Editing a nanobody against a PkDa repeat protein

The surface this nanobody covers on the PkDa repeat protein from Eggerthella sp. is made mostly of strands and loops, with a little helix. It offers tyrosine rings and methionines to pack against, along with polar side chains and stretches of backbone that can form hydrogen bonds. None of these binders has been made or tested, so all structures and binding outcomes are predictions.

Target sequence: MVSATLTSCAASDTGSRTPVTSSDQKEAAASDMTVTVSVESSAADGSVSAETSVSLPEGASAYDALMACGLDVVSESSQYGQYVSAIDGLAAGDHGDMSGWMFSVNGEAGQEACDKCKLQDGDTVLWSYSV

Starting nanobody: QVKLEESGGGLVQAGGSLRLSCAASGRTFGFNAMGWFRQTPGKERELVAAINLFGGRTHYADSVKGRFTISRDNAKSTVYLQMNSLKPEDTAVYYCAALGPGLKVYYWGPGTQVTVSS

Co-folded model of the target and the binder:
Amino acid sequence: MVSATLTSCAASDTGSRTPVTSSDQKEAAASDMTVTVSVESSAADGSVSAETSVSLPEGASAYDALMACGLDVVSESSQYGQYVSAIDGLAAGDHGDMSGWMFSVNGEAGQEACDKCKLQDGDTVLWSYSV
Amino acid sequence: QVKLEESGGGLVQAGGSLRLSCAASGRTFGFNAMGWFRQTPGKERELVAAINLFGGRTHYADSVKGRFTISRDNAKSTVYLQMNSLKPEDTAVYYCAALGPGLKVYYWGPGTQVTVSS
């Protein structure tokens, strides 16, 4: 099932004349949940800003949601978990030695690595650049 | 879930050196930096030094620049604060902290006393 709620990732089924069984096409990994991912950088210069509704498999993480947004995400894997170091060219350190990206889920700051923070249907994930 | 364990505090004469260590344990965590704060009685904790665990970028308070060096050993999940040319004004409880961007503190260590005698 494809959910297109709003924003730039909308998909619609515009069946025209001949219905075709679509067992093999982009039944994109239709998911049991939809989350909203917001990305903002107003603390720096606002150069990266997006809001995207994404469909994800049950059990997906905050990292999975970000990776599904069609943004240019740079991340590093470590013994600590995944670390997002840049989004659309805005990188950690670009606006001060300790500047960088962090996330929250439904207004609560993430305290686990983003790849371990499981989401639920209807969650709002905010990625914000802090300086 | 994440524990910070400090070591290396103590009594030292002015002009001397100490090396503090802070080990982070836990399986996964959302912080990307570690650092040291210090506190004297009646004052707020103040940042001393911080290091980014992924790029190694460092930050120092003006009062310690050139005298203190923060470093890391990611394989041991440990950061170090080398404190040289110590002054009585450096006397404080030093706290390790696990940090996020913008110096947001996720976890504090229990603190270790550093006393610099004149």

Residues are numbered sequentially along each chain, not by an antibody scheme, and the binder's three binding loops are called CDR1, CDR2 and CDR3. Each trial edits the template, meaning the best design so far, which at first is the starting nanobody.

Q: In CDR1, T28 rests against the target's K116, and F29 against its Y80. Following T28N and F29Y, how does binding compare with the template's?

A: It is predicted to be better, and this variant becomes the template. N28 keeps the old contact and adds a backbone-to-backbone hydrogen bond with target A113, while Y29 stays against target Y80. The added bond may help, though neither edit can be credited alone.

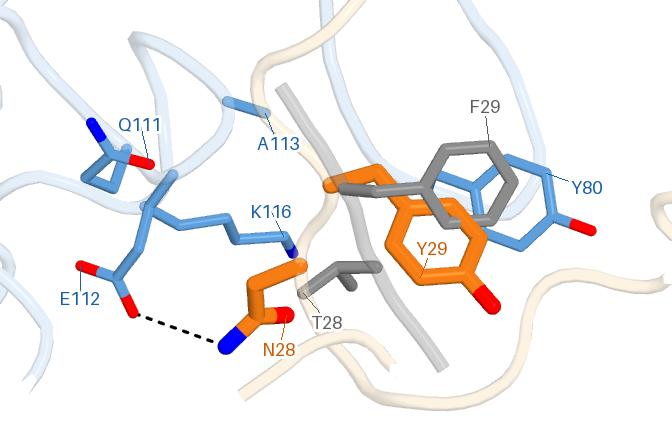
T28N and F29Y near target Y80, A113 and K116, with old side chains gray, new ones orange and target residues blue. In every panel, a dashed line is a polar contact in that particular model; only those that persist from model to model count as bonds in the text.

Q: In CDR2, R57 lies against target G93 and D97 and hydrogen-bonds to the latter's backbone. Is R57N worth synthesizing for tighter binding?

A: No, it is predicted to bind worse. N57 only grazes that target loop. Asparagine probably lacks the reach of arginine, whose positive charge also suits a neighboring aspartate.

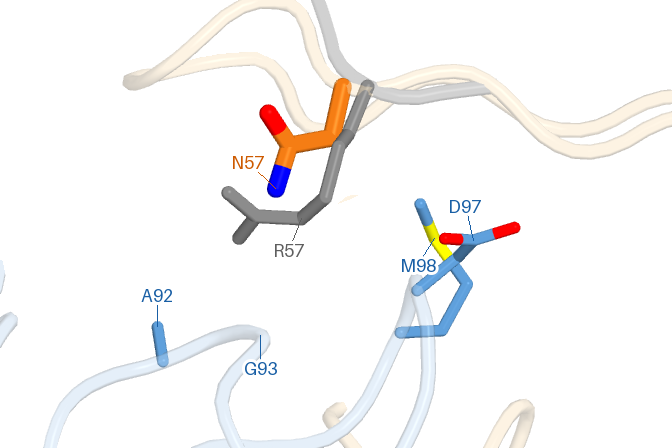
R57N beside target G93, D97 and M98.

Q: Binder Y29 sits against target Y80, and binder R57 spans target G93 and D97. If we swap in Y29H and R57Q, does the binder hold on any differently?

A: Yes, its predicted hold loosens. H29 keeps the ring contact and gains a backbone hydrogen bond with target A113, but Q57 hardly reaches the target, and binder H59 loses its bond to target D97. Removing arginine is the likely cost, given the result for R57N.

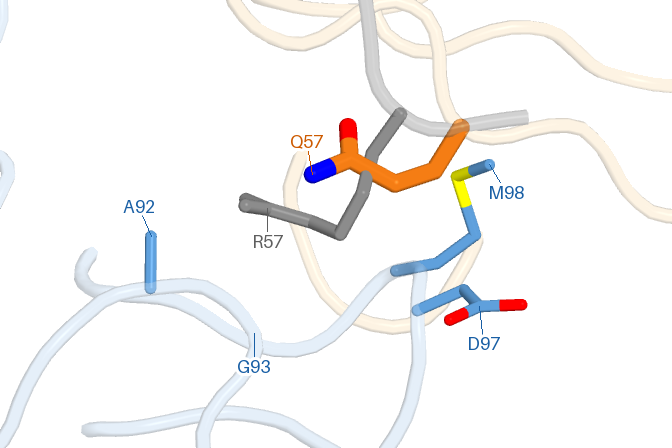
R57Q beside target G93, D97 and M98.

Q: Binder A33 just brushes target M98, while P101 in CDR3 nestles against target G100 and M102. Do A33W and P101V strengthen binding?

A: No, modelled binding gets weaker. W33 meets target D97 and M98, and V101 adds target S130 to proline's contacts. However, hydrogen bonds disappear between binder N32 and target Y83 and between binder G102 and target M98. The extra packing may not repay those losses.

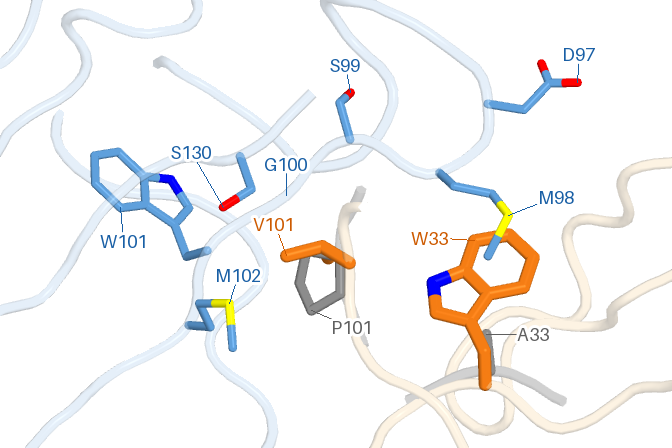
A33W and P101V with target D97, M98, G100, M102 and S130.

Q: Binder G102 shares a backbone hydrogen bond with target M98. Following G102Y, how does the binder compare with the template?

A: Predicted binding is far worse. The variant cannot be placed reliably, so its contacts are unknown. Glycine has no side chain, and a large ring plausibly does not fit where the backbones come so close.

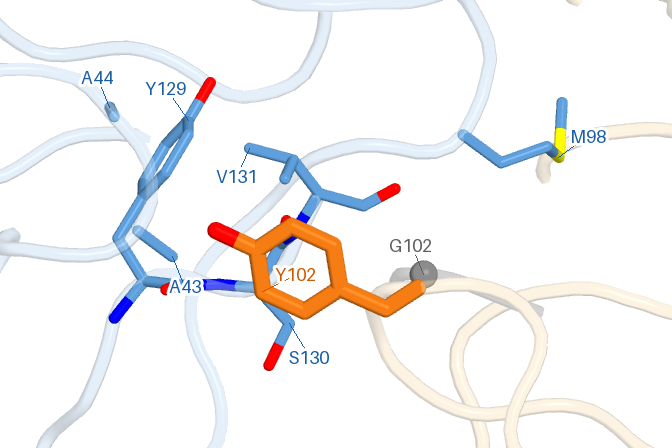
G102Y laid onto the template's pose, near target M98, S130 and V131.

Q: Binder H59 touches and hydrogen-bonds to target D97, and binder L103 leans on target M98. Is the variant with H59F and L103E worth making for a tighter grip?

A: No, it is expected to bind worse. Both new residues keep their neighbors, but phenylalanine cannot form histidine's hydrogen bond, and glutamate puts a charge against a greasy methionine. Either change could be responsible.

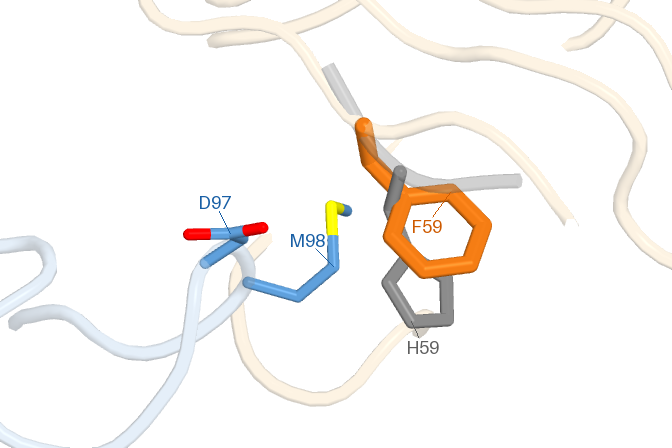
H59F beside target D97 and M98.

Q: Binder T58 makes only glancing contact with target D97 and M98, while binder P101 sits on target G100 and M102. If we swap in T58N and P101F, does the hold change?

A: Yes, the predicted hold is much weaker, and no dependable bound arrangement emerges. Phenylalanine may crowd the site, or CDR3 may need proline's rigidity, but the effect of T58N cannot be separated out.

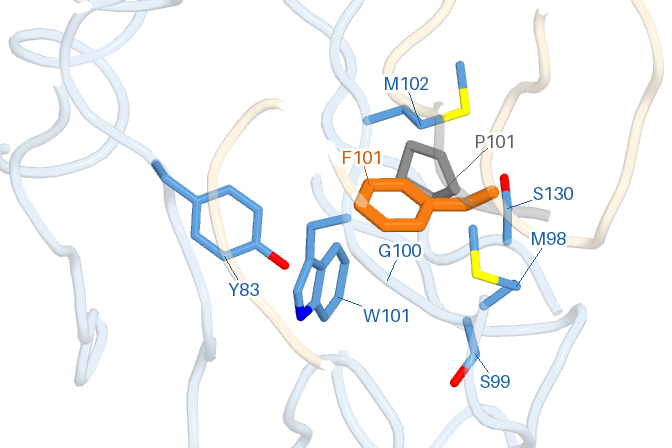
P101F among target M98, G100, M102 and S130.

Q: N52 in CDR2 scarcely reaches target Y83 and M98. Does N52T strengthen the binder's hold?

A: Yes, predicted binding strengthens, and the edit joins the template. T52 packs against target M98, although binder H59 loses its hydrogen bond to target D97. Threonine's methyl group probably suits methionine better than asparagine's polar amide does.

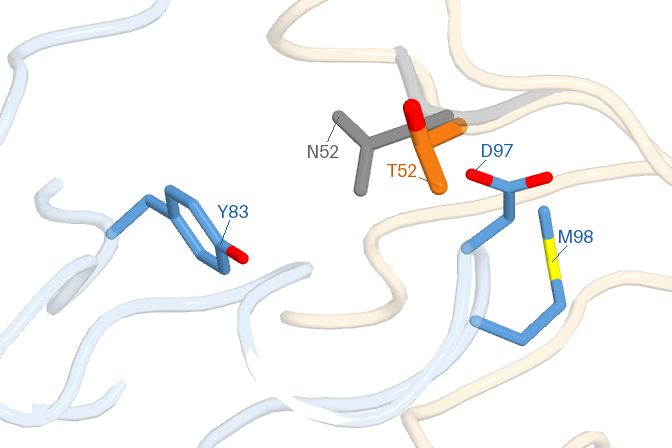
N52T with target Y83, D97 and M98.

Q: Binder N28 contacts target A113 and K116, and binder Y29 now both touches and hydrogen-bonds to target Y80. Following N28M and Y29N, how does binding compare?

A: It is computed to be far worse. M28 moves to target Y80 and N29 to target Q111, which loses its hydrogen bonds with binder G30 and Y107. The change of partners suggests that CDR1 has slipped out of its seat.

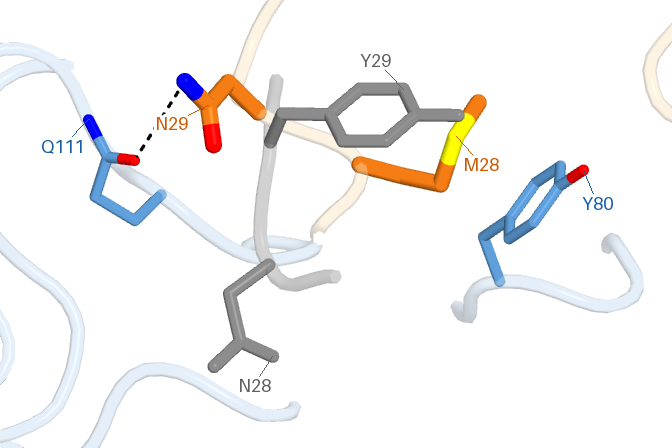
N28M and Y29N near target Y80 and Q111, with the old binder laid onto the new pose.

Q: Binder Y29 and N32 each pack against and hydrogen-bond to a target tyrosine, Y80 and Y83 respectively. Is Y29V with N32I worth synthesizing for tighter binding?

A: No, predicted binding falls sharply. Neither new residue makes more than faint contact, and binder N28 and G30 lose their backbone bonds to the target. These branched, nonpolar side chains cannot hydrogen-bond and may also distort the loop.

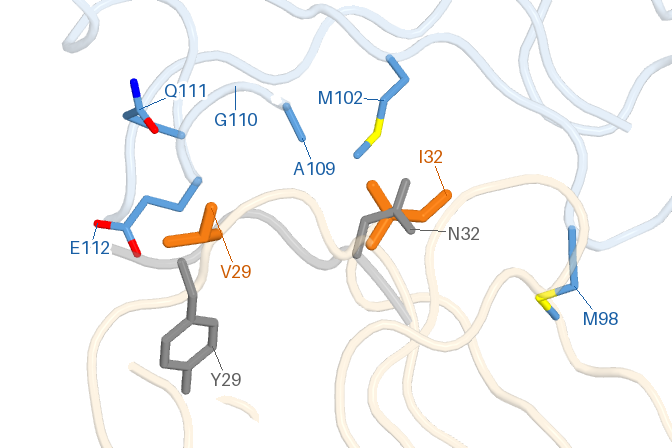
Y29V and N32I near target M98, Q111 and E112, with the old binder laid onto the new pose.

Q: Binder Y29 engages target Y80, and binder G102 pairs with the backbone of target M98. With Y29Q and G102S swapped in, does the binder hold on differently?

A: Yes, it is predicted to lose some hold. S102 keeps the backbone bond and adds hydrogen bonds to target S130 and V131, while Q29 touches target Y80 without bonding to it. Losing the ring may outweigh those gains, or serine may strain CDR3.

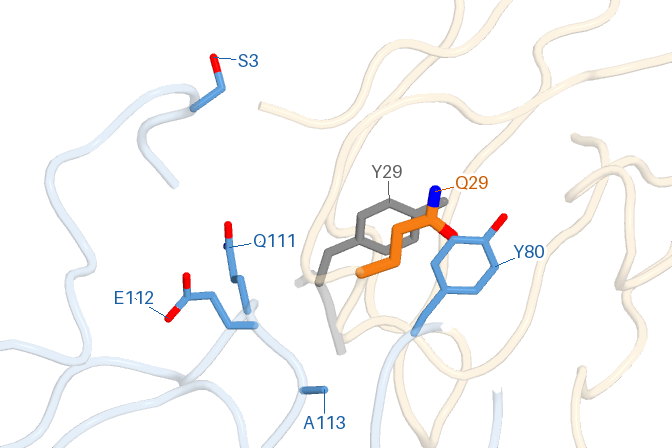
Y29Q with target Y80, Q111 and A113.

Q: Binder G55 has no steady partner, and binder Y106 only skims target M102, G110 and Q111. Do G55E and Y106F strengthen binding?

A: Yes, modelled binding improves, and both edits enter the template. E55 packs against target Y83 and hydrogen-bonds to it, as binder N32 gives up its own bond there. F106 settles on target M102, and binder A50 on target M98. Glutamate is a good acceptor for a tyrosine hydroxyl and phenylalanine suits methionine, so either edit could contribute.

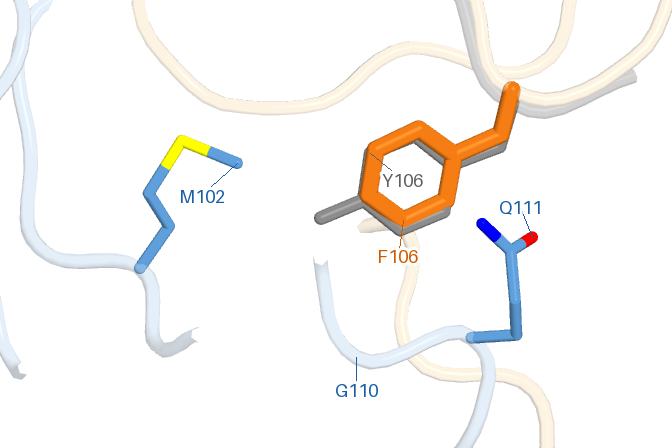
Y106F beside target M102, G110 and Q111.

Q: Binder H59 and L103 now both rest on target M98. Following H59F and L103R, how does the binder compare with the template?

A: It is predicted to bind worse. R103 stays on the methionine, but F59 has no stable contact, binder T52 loses its packing, and CDR1 loses hydrogen bonds to target A113 and Y80. As with the earlier H59F pair, losing histidine or putting a charge by the methionine could explain it.

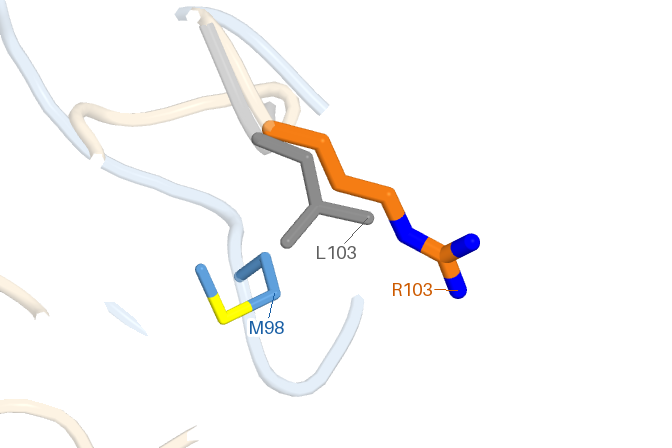
L103R beside target M98.

Q: Binder T52 touches target M98, and binder F106 touches target M102. Is T52M with F106Y worth making if the goal is tighter binding?

A: No, weaker binding is expected. M52 still meets target M98, while Y106 trades target M102 for Q111. The restored hydroxyl may draw the ring off the methionine, or the longer residue at 52 may disturb CDR2, where neighboring contacts shift.

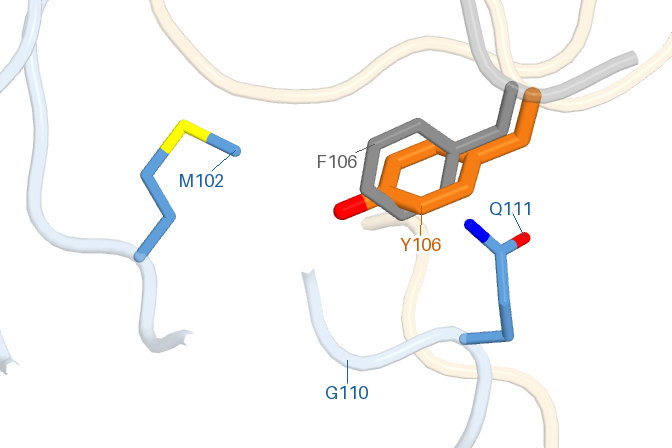
F106Y beside target M102, G110 and Q111.

Q: Binder E55 lies against target Y83 and hydrogen-bonds to it. If we swap in E55W, is the hold any different?

A: Yes, the predicted hold is far weaker. W55 spreads over target E76, Y83 and S85 without glutamate's hydrogen bond, although binder N32 regains its bond to that tyrosine. This fairly polar patch seems to suit a carboxylate much better than a bulky ring.

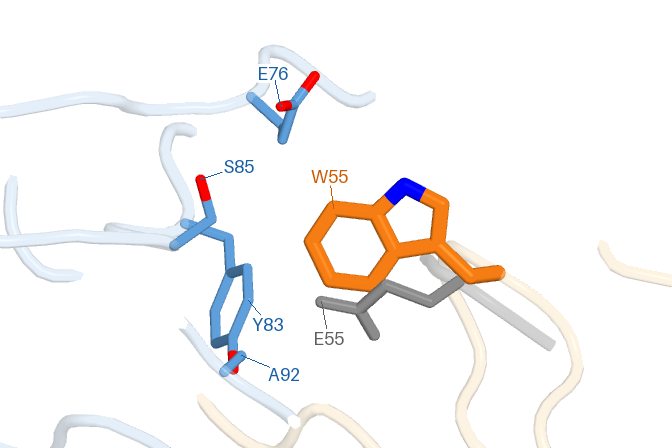
E55W with target E76, Y83 and S85.

Q: Binder L103 leans on target M98. Does L103V strengthen binding?

A: No, predicted binding stays roughly where it was, and the template keeps leucine. V103 reaches the same methionine, so a smaller nonpolar side chain appears sufficient. Binder Y29 loses its hydrogen bond to target Y80 with no evident net cost.

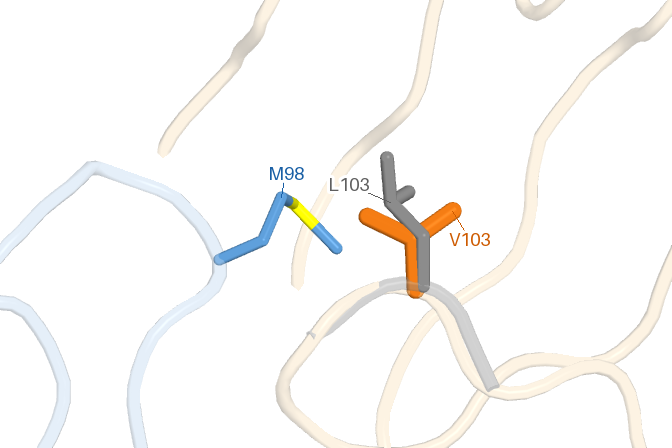
L103V beside target M98.

Q: Binder N28 meets target A113 and K116, and binder R57 meets target G93 and D97. Following N28I and R57N, how does binding compare with the template's?

A: It is computed to be worse. I28 makes only slight contact, and CDR1 loses backbone bonds to target A113 and Q111. N57 keeps the bond to target D97 this time but no longer covers target G93. Both edits plausibly contribute.

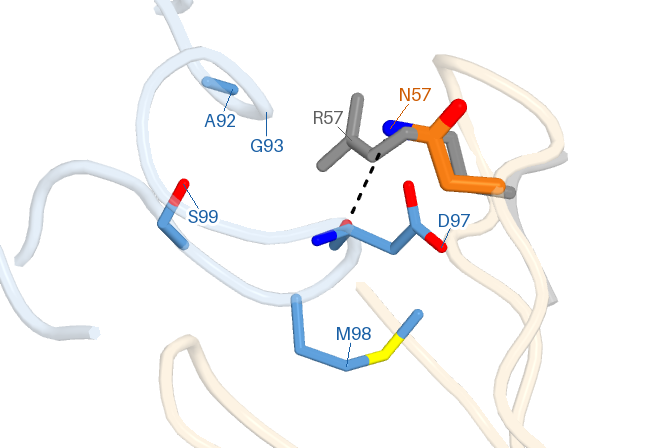
R57N near target G93, D97 and M98.

The best design carries T28N, F29Y, N52T, G55E and Y106F. It is predicted to bind far better than the starting nanobody, and its interface is modelled with confidence.

Final sequence: QVKLEESGGGLVQAGGSLRLSCAASGRNYGFNAMGWFRQTPGKERELVAAITLFEGRTHYADSVKGRFTISRDNAKSTVYLQMNSLKPEDTAVYYCAALGPGLKVFYWGPGTQVTVSS

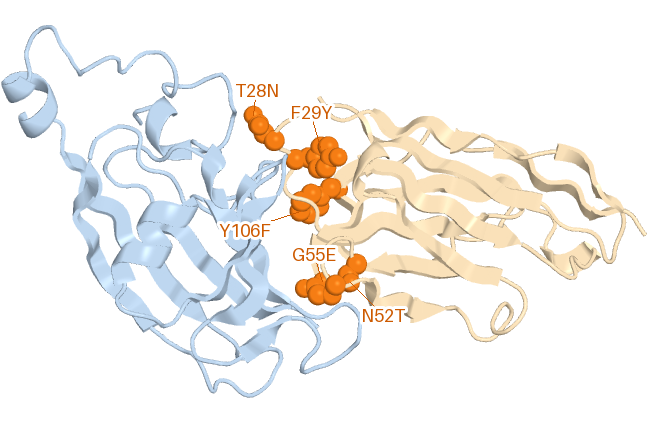
The final complex, with the target pale blue, the binder pale orange and side chains that differ from the start as orange spheres.

In CDR1, the predictions favor backbone hydrogen bonds from binder N28 and G30 to target A113 and Q111, with a tyrosine at binder position 29 against target Y80. Positions 28 and 29 never change alone, so their separate roles remain uncertain.

In CDR2, they favor a small threonine at 52 against target M98, a glutamate at 55 that can hydrogen-bond to target Y83, and a long arginine at 57 reaching target G93 and D97. Shorter, neutral replacements for that arginine fare worse, as does tryptophan at 55.

In CDR3, they favor keeping P101 and G102, with the glycine's backbone bonded to target M98. Nonpolar side chains suit the target's methionines: leucine or valine at binder position 103 for M98, and phenylalanine at 106 for M102. Avoid a large ring at binder position 102 and, on the less direct evidence of paired edits, a ring at 101, phenylalanine at 59 or a charge at 103. Be wary of bulky edits that gain packing at the expense of existing hydrogen bonds.